# Reshaping a minibinder against Pcc1

A methionine, its side chain flexible and oily, sits midway along a helix of Pcc1, a transcription factor from Neocallimastigaceae. That helix and the exposed edge of a neighboring strand form the site for a 94-residue minibinder.

Target sequence: MFEHQLSIKIPFPEKKYAEIAARTLNVDNELKQDIIERTITTDKNVLIINFESSNAKSLRTSTQNIMELLALITKTMGEFNDK

Starting binder: DNYSKENVIALLEELGPKFFYYPLLILANSSDEIELILKSKNETIPAILKYTKDENGKIKGILEIEFSDGTKAKVALEADEENEGAKIVEIILQ

Here is the predicted structure of the unmutated complex.
Amino acid sequence: MFEHQLSIKIPFPEKKYAEIAARTLNVDNELKQDIIERTITTDKNVLIINFESSNAKSLRTSTQNIMELLALITKTMGEFNDK
Amino acid sequence: DNYSKENVIALLEELGPKFFYYPLLILANSSDEIELILKSKNETIPAILKYTKDENGKIKGILEIEFSDGTKAKVALEADEENEGAKIVEIILQ
């Protein structure tokens, strides 16, 4: 369907952290679904993010936004997990 | 053969300077490795981003890329916290 695809897999220390990240990210829907499609799922302790887009710039912008939010989520988790 | 340092730089610039900054922070906080698969019209490019420590406290990573023709690249990245970006330190083609 879309010409450009990106798949990102991020393992977490425990399944619960991957699931929390997925739920948090899924609250924030993409604004332009006819240009980009996003799925966020988990497999055990692995967070799986898939993007499909007809436009490379839109793919880049959407992935940057998701990674920024995810970095914030993982920083919060790190404050619980590594102390 | 068709992949050079310029091709690797162009790929990374297409993704944008902030693309790897946040994954480096994710690795530093919670993870072992981040796997990426970029698919475009004619090419599937799997990559793995690995975290490395620096004795000076810098957040660093190695991006290992395998191009469709079997060419492999290792890209040393360093987080630039002031600009929320990632700096390419070194590119090794194999």

Every structure and binding outcome here comes from computation rather than experiment.

The binder's first strand pairs with target Q5, S7 and K9 through backbone hydrogen bonds, while its second helix lies against the target helix around that methionine, M67. Each variant is compared with the parent, the best design so far. Mutations always refer to the binder.

## 1. S30->N and L38->Y

The S30->N, L38->Y variant shows greatly improved predicted binding. In the binder's loop, N30 keeps serine's contacts with target F12 and T74 and adds P13, while its neighbor N29 gains a hydrogen bond to T74. On the strand, Y38 trades leucine's contact with target L6 for L59 and hydrogen-bonds to H4. Tyrosine may suit this spot by offering both a ring and a hydroxyl, but either mutation could be responsible. Both carry forward.

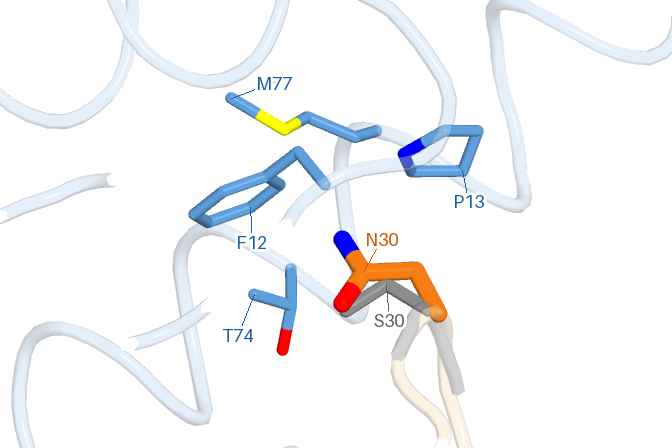
S30->N near target F12, P13, T74 and M77, with the old side chain gray, the new orange and target residues blue. The close-ups each come from a single predicted structure, whose polar contacts are dashed; some don't hold up in repeat predictions, and the text doesn't count them.

## 2. E35->V and Y38->R

With E35->V and Y38->R, the binder's modelled hold is weaker. V35 preserves the backbone pairing with target K9 but no longer rests against it. R38 hydrogen-bonds to target H4 and the Q5 backbone, and contacts L6 instead of L59. A charged group may fit poorly beside these leucines. The parent stays.

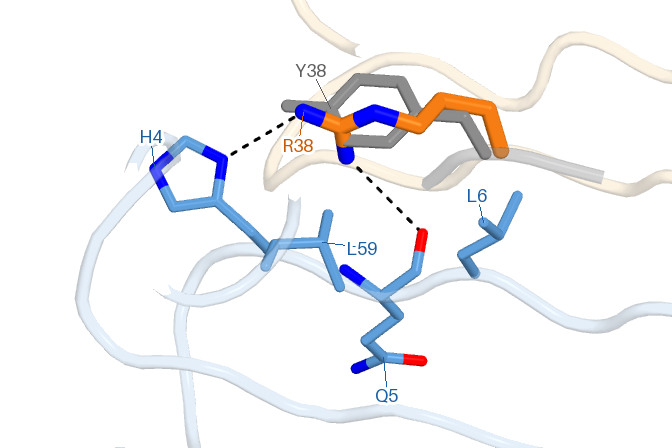
Y38->R with target H4, Q5, L6 and L59.

## 3. P23->L

Judged against the parent, the P23->L variant's predicted hold is firmer. Proline in the second helix lay against target M67, whereas leucine only grazes M67 and I8. Binder L15 and F19 gain contact with target L6, and E13 bonds to R60, though Y22 loses its hydrogen bond to E68. Removing proline may let the helix settle more favorably. This becomes the parent.

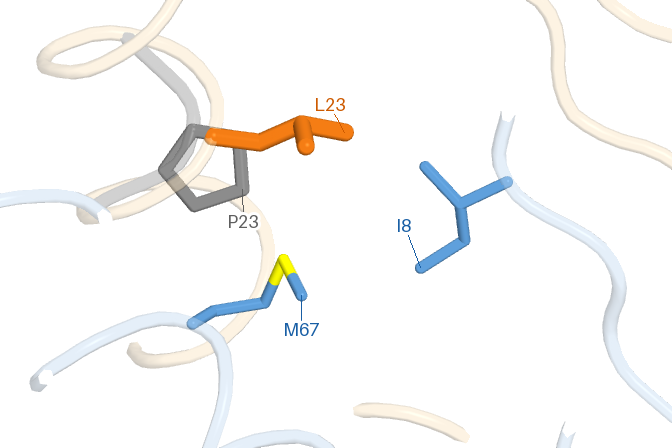
P23->L with target I8 and M67.

## 4. L15->F and I34->W

Carrying L15->F and I34->W, the binder is predicted to underperform the parent badly. F15, in the first helix, still meets target L6, and W34, on the strand, still meets I10. However, binder I26 loses target I10 and M67, suggesting that one or both bulky rings push the surfaces apart.

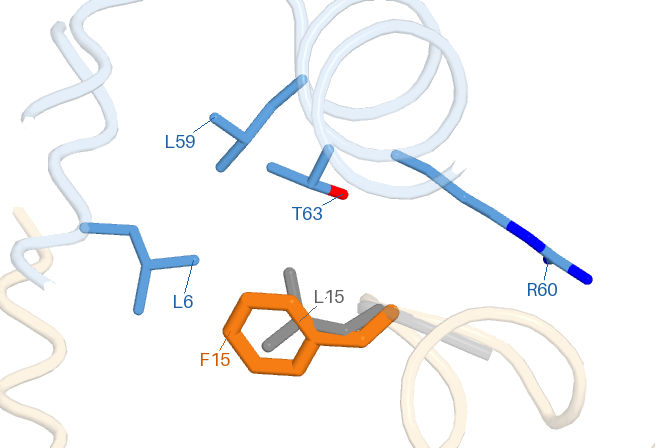
L15->F with target L6, L59, R60 and T63.

## 5. E14->K and Y22->T

Consider E14->K with Y22->T: predicted affinity falls. Position 14 only brushes target R60 either way. Y22 spanned target M67, E68 and A71, but the short threonine reaches only M67, and binder L25 and I26 also lose helix contacts. The missing ring is the likelier cause.

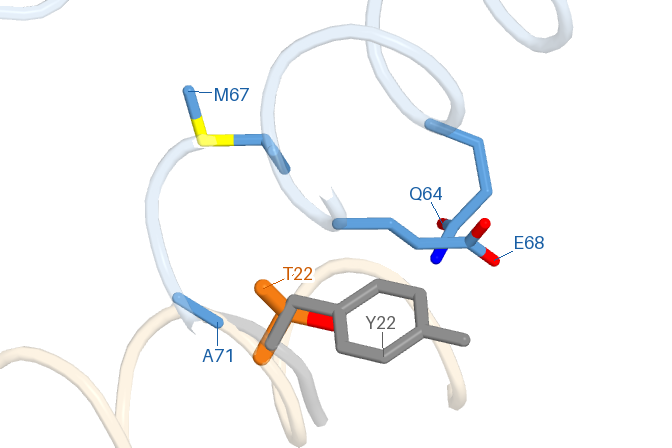
Y22->T with target Q64, M67, E68 and A71.

## 6. F19->N and E35->V

The F19->N, E35->V variant shows essentially unchanged predicted binding. F19 covered target L6, I8, T63 and M67. Asparagine instead lies against T63 and Q64 and hydrogen-bonds to the backbone of R60 and Q64, perhaps offsetting the lost hydrophobic contact. V35 retains the pairing with target K9. Neither mutation is kept.

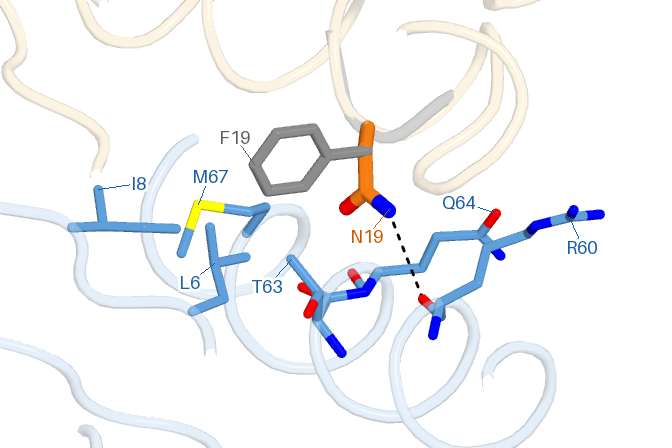
F19->N with target L6, I8, R60, T63, Q64 and M67.

## 7. F19->N

With F19->N alone, the modelled hold again matches the parent's, and asparagine makes the same polar contacts. E35->V therefore seems to matter little, which points to Y38->R as the liability in variant 2.

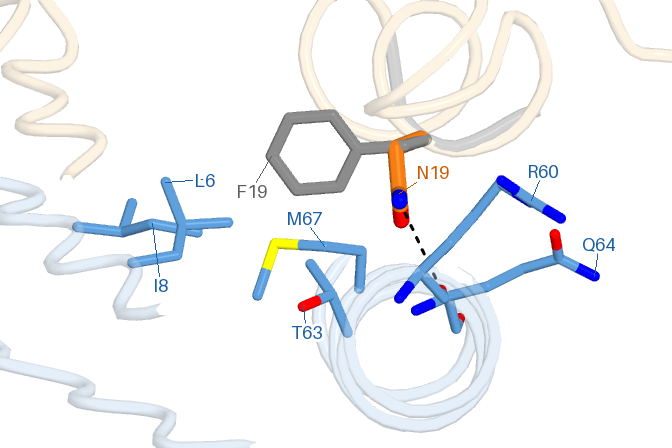
F19->N alone, with target L6, I8, R60, T63, Q64 and M67.

## 8. E35->Y

The E35->Y variant's predicted hold is neither firmer nor looser. Tyrosine keeps glutamate's contacts with target K9 and extends to P11. The extra contact brings no clear benefit, as might be expected if this position works mainly through its backbone.

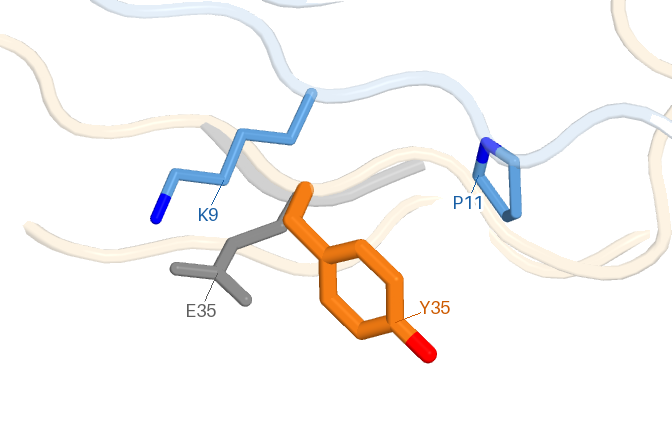
E35->Y with target K9 and P11.

## 9. F19->I and L36->M

With F19->I and L36->M, the binder is predicted to perform like the parent. I19 gives up target L6, I8 and M67, lying against R60, T63 and Q64. On the strand, M36 only skims target S7 and I8, where leucine sat against I8. Position 19 apparently accepts quite different chemistries.

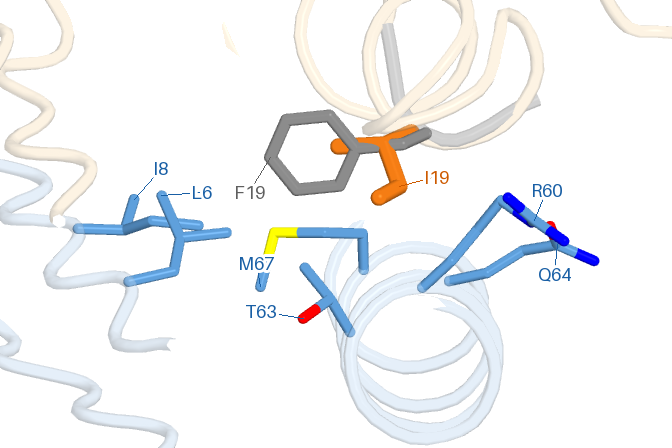
F19->I with target L6, I8, R60, T63, Q64 and M67.

## 10. E14->N and I37->L

Consider E14->N with I37->L: predicted affinity is neither raised nor lowered. N14 remains peripheral, just grazing target A56 and R60. L37 pairs with target S7 as isoleucine did, through backbone atoms that the mutation leaves intact.

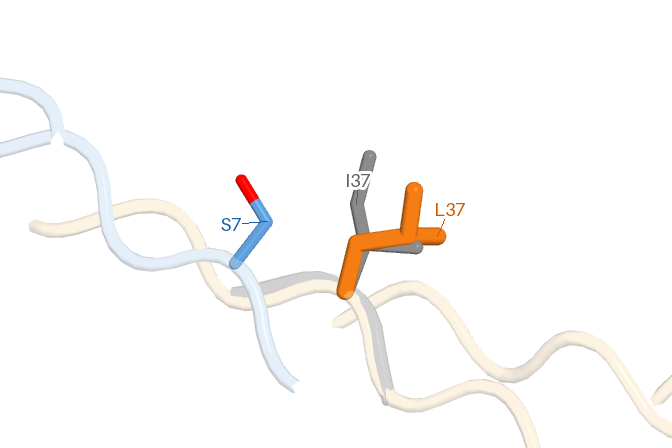
I37->L with target S7.

## 11. E14->K and L25->V

The E14->K, L25->V variant shows about the same predicted binding. K14 still hardly reaches target R60, while V25 keeps the helix contact with A71 and adds K75. Lysine's apparent harmlessness here strengthens the case against Y22->T in variant 5.

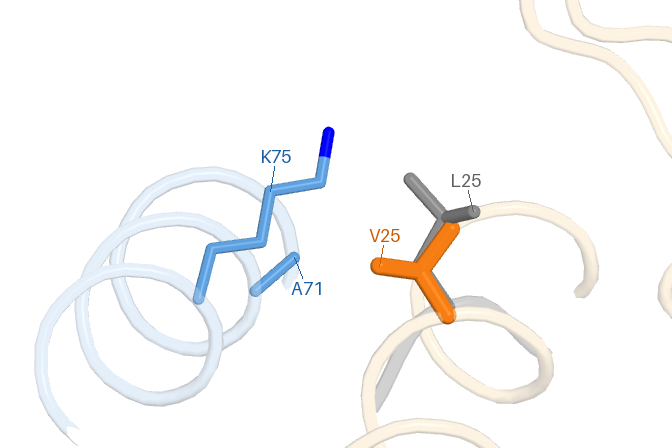
L25->V with target A71 and K75.

## 12. E35->K and I37->T

With E35->K and I37->T, the modelled hold is unchanged. Backbone bonds to target K9 and S7 survive, although K35 loses side-chain contact with K9. Even reversing the charge beside that lysine has little apparent cost.

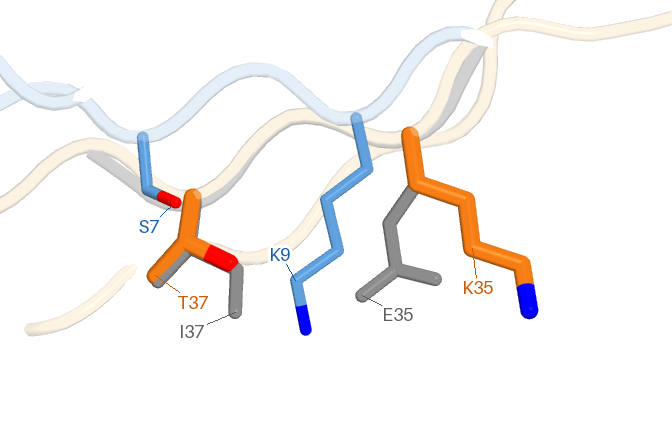
E35->K and I37->T with target S7 and K9.

## 13. N30->V

Judged against the parent, the N30->V variant's predicted hold is much the same. Valine exchanges asparagine's contact with target P13 for F12 and T74, so this loop position does not seem to need a polar group. N30 stays.

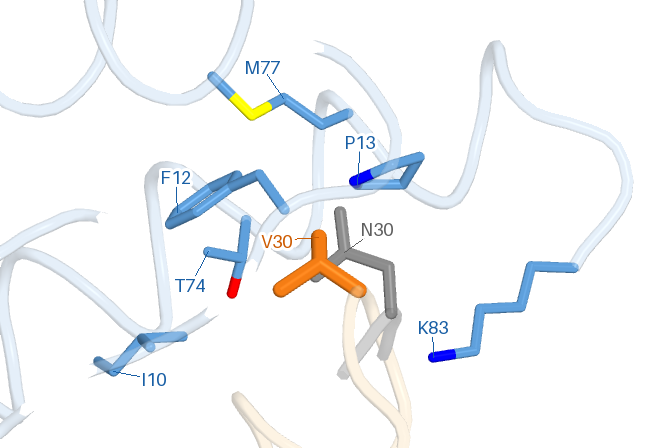
N30->V with target I10, F12, P13, T74, M77 and K83.

## 14. I26->L and I37->T

Carrying I26->L and I37->T, the binder is predicted to underperform the parent. I26 touched target I10, M67, L70 and A71; leucine gains T74 but loses M67 and A71. Binder N29 also loses its hydrogen bond to T74. T37 still pairs with target S7 and was tolerated in variant 12, so isoleucine's branching probably fits this hydrophobic patch better.

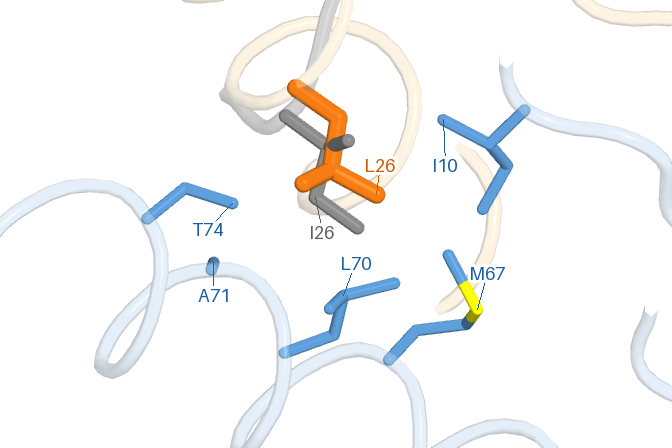
I26->L with target I10, M67, L70, A71 and T74.

## 15. N30->F and L36->A

Consider N30->F with L36->A: predicted affinity is lowered. F30 extends beyond target P13 to F12, Y17, T74 and M77, but A36 makes only faint contact with the target strand, and binder I26 loses I10 and M67. A wider loop contact may not repay a looser center, though the mutations' effects cannot be separated.

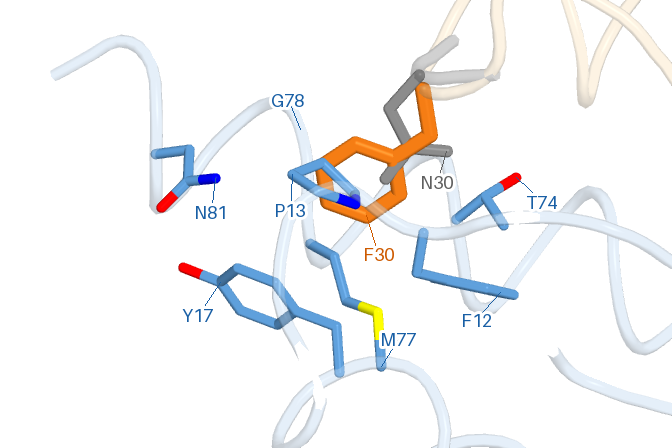
N30->F with target F12, P13, Y17, T74, M77, G78 and N81.

## 16. L15->M and L36->I

The L15->M, L36->I variant shows reduced predicted binding. M15 still meets target L6, but I36 loses I8, and binder I26 again loses I10 and M67. Since methionine was tolerated at 36, that position may need reach that isoleucine and alanine lack, although M15 could contribute.

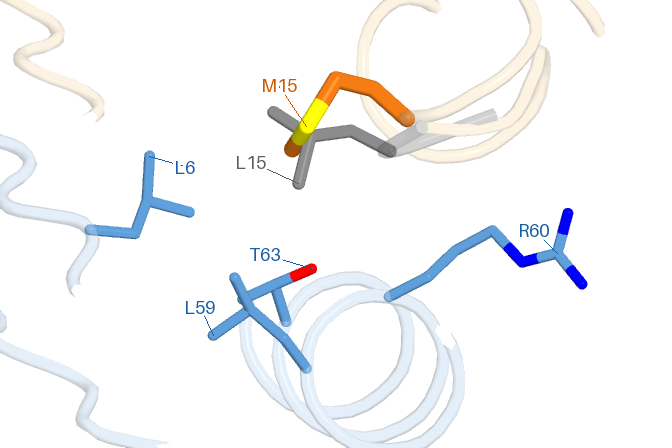
L15->M with target L6, L59, R60 and T63.

## What Pcc1 wants from a binder

The best design is variant 3, carrying P23->L, S30->N and L38->Y, and it is predicted to bind far better than the start.

Final binder: DNYSKENVIALLEELGPKFFYYLLLILANNSDEIELIYKSKNETIPAILKYTKDENGKIKGILEIEFSDGTKAKVALEADEENEGAKIVEIILQ

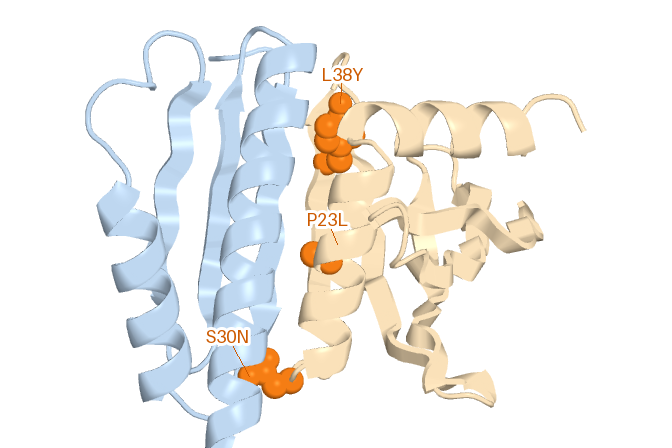
The final complex, with the target pale blue, the binder pale orange and side chains that differ from the start as orange spheres.

The predictions favor a binder strand whose positions 35, 37 and 39 pair with target K9, S7 and Q5, with considerable side-chain freedom at 35 and 37. Beside it, they favor aliphatic residues of moderate size: binder L15 against target L6, I34 against I10, and L36 against I8. Tyrosine is preferred at 38, where it contacts target L6 in the final model.

On the second helix, they favor Y22 across target M67, E68 and A71, I26 bridging target strand and helix, and leucine over proline at 23. Binder positions 14, 19 and 25 appear tolerant, and 30 accepts asparagine or valine.

The predictions discourage adding bulky rings at 15 and 34 together, shrinking Y22, reshaping I26, shortening L36 and placing arginine at 38, though each of these comes from a paired mutation. Above all, they argue against changes that pull binder I26 away from both target I10 and M67.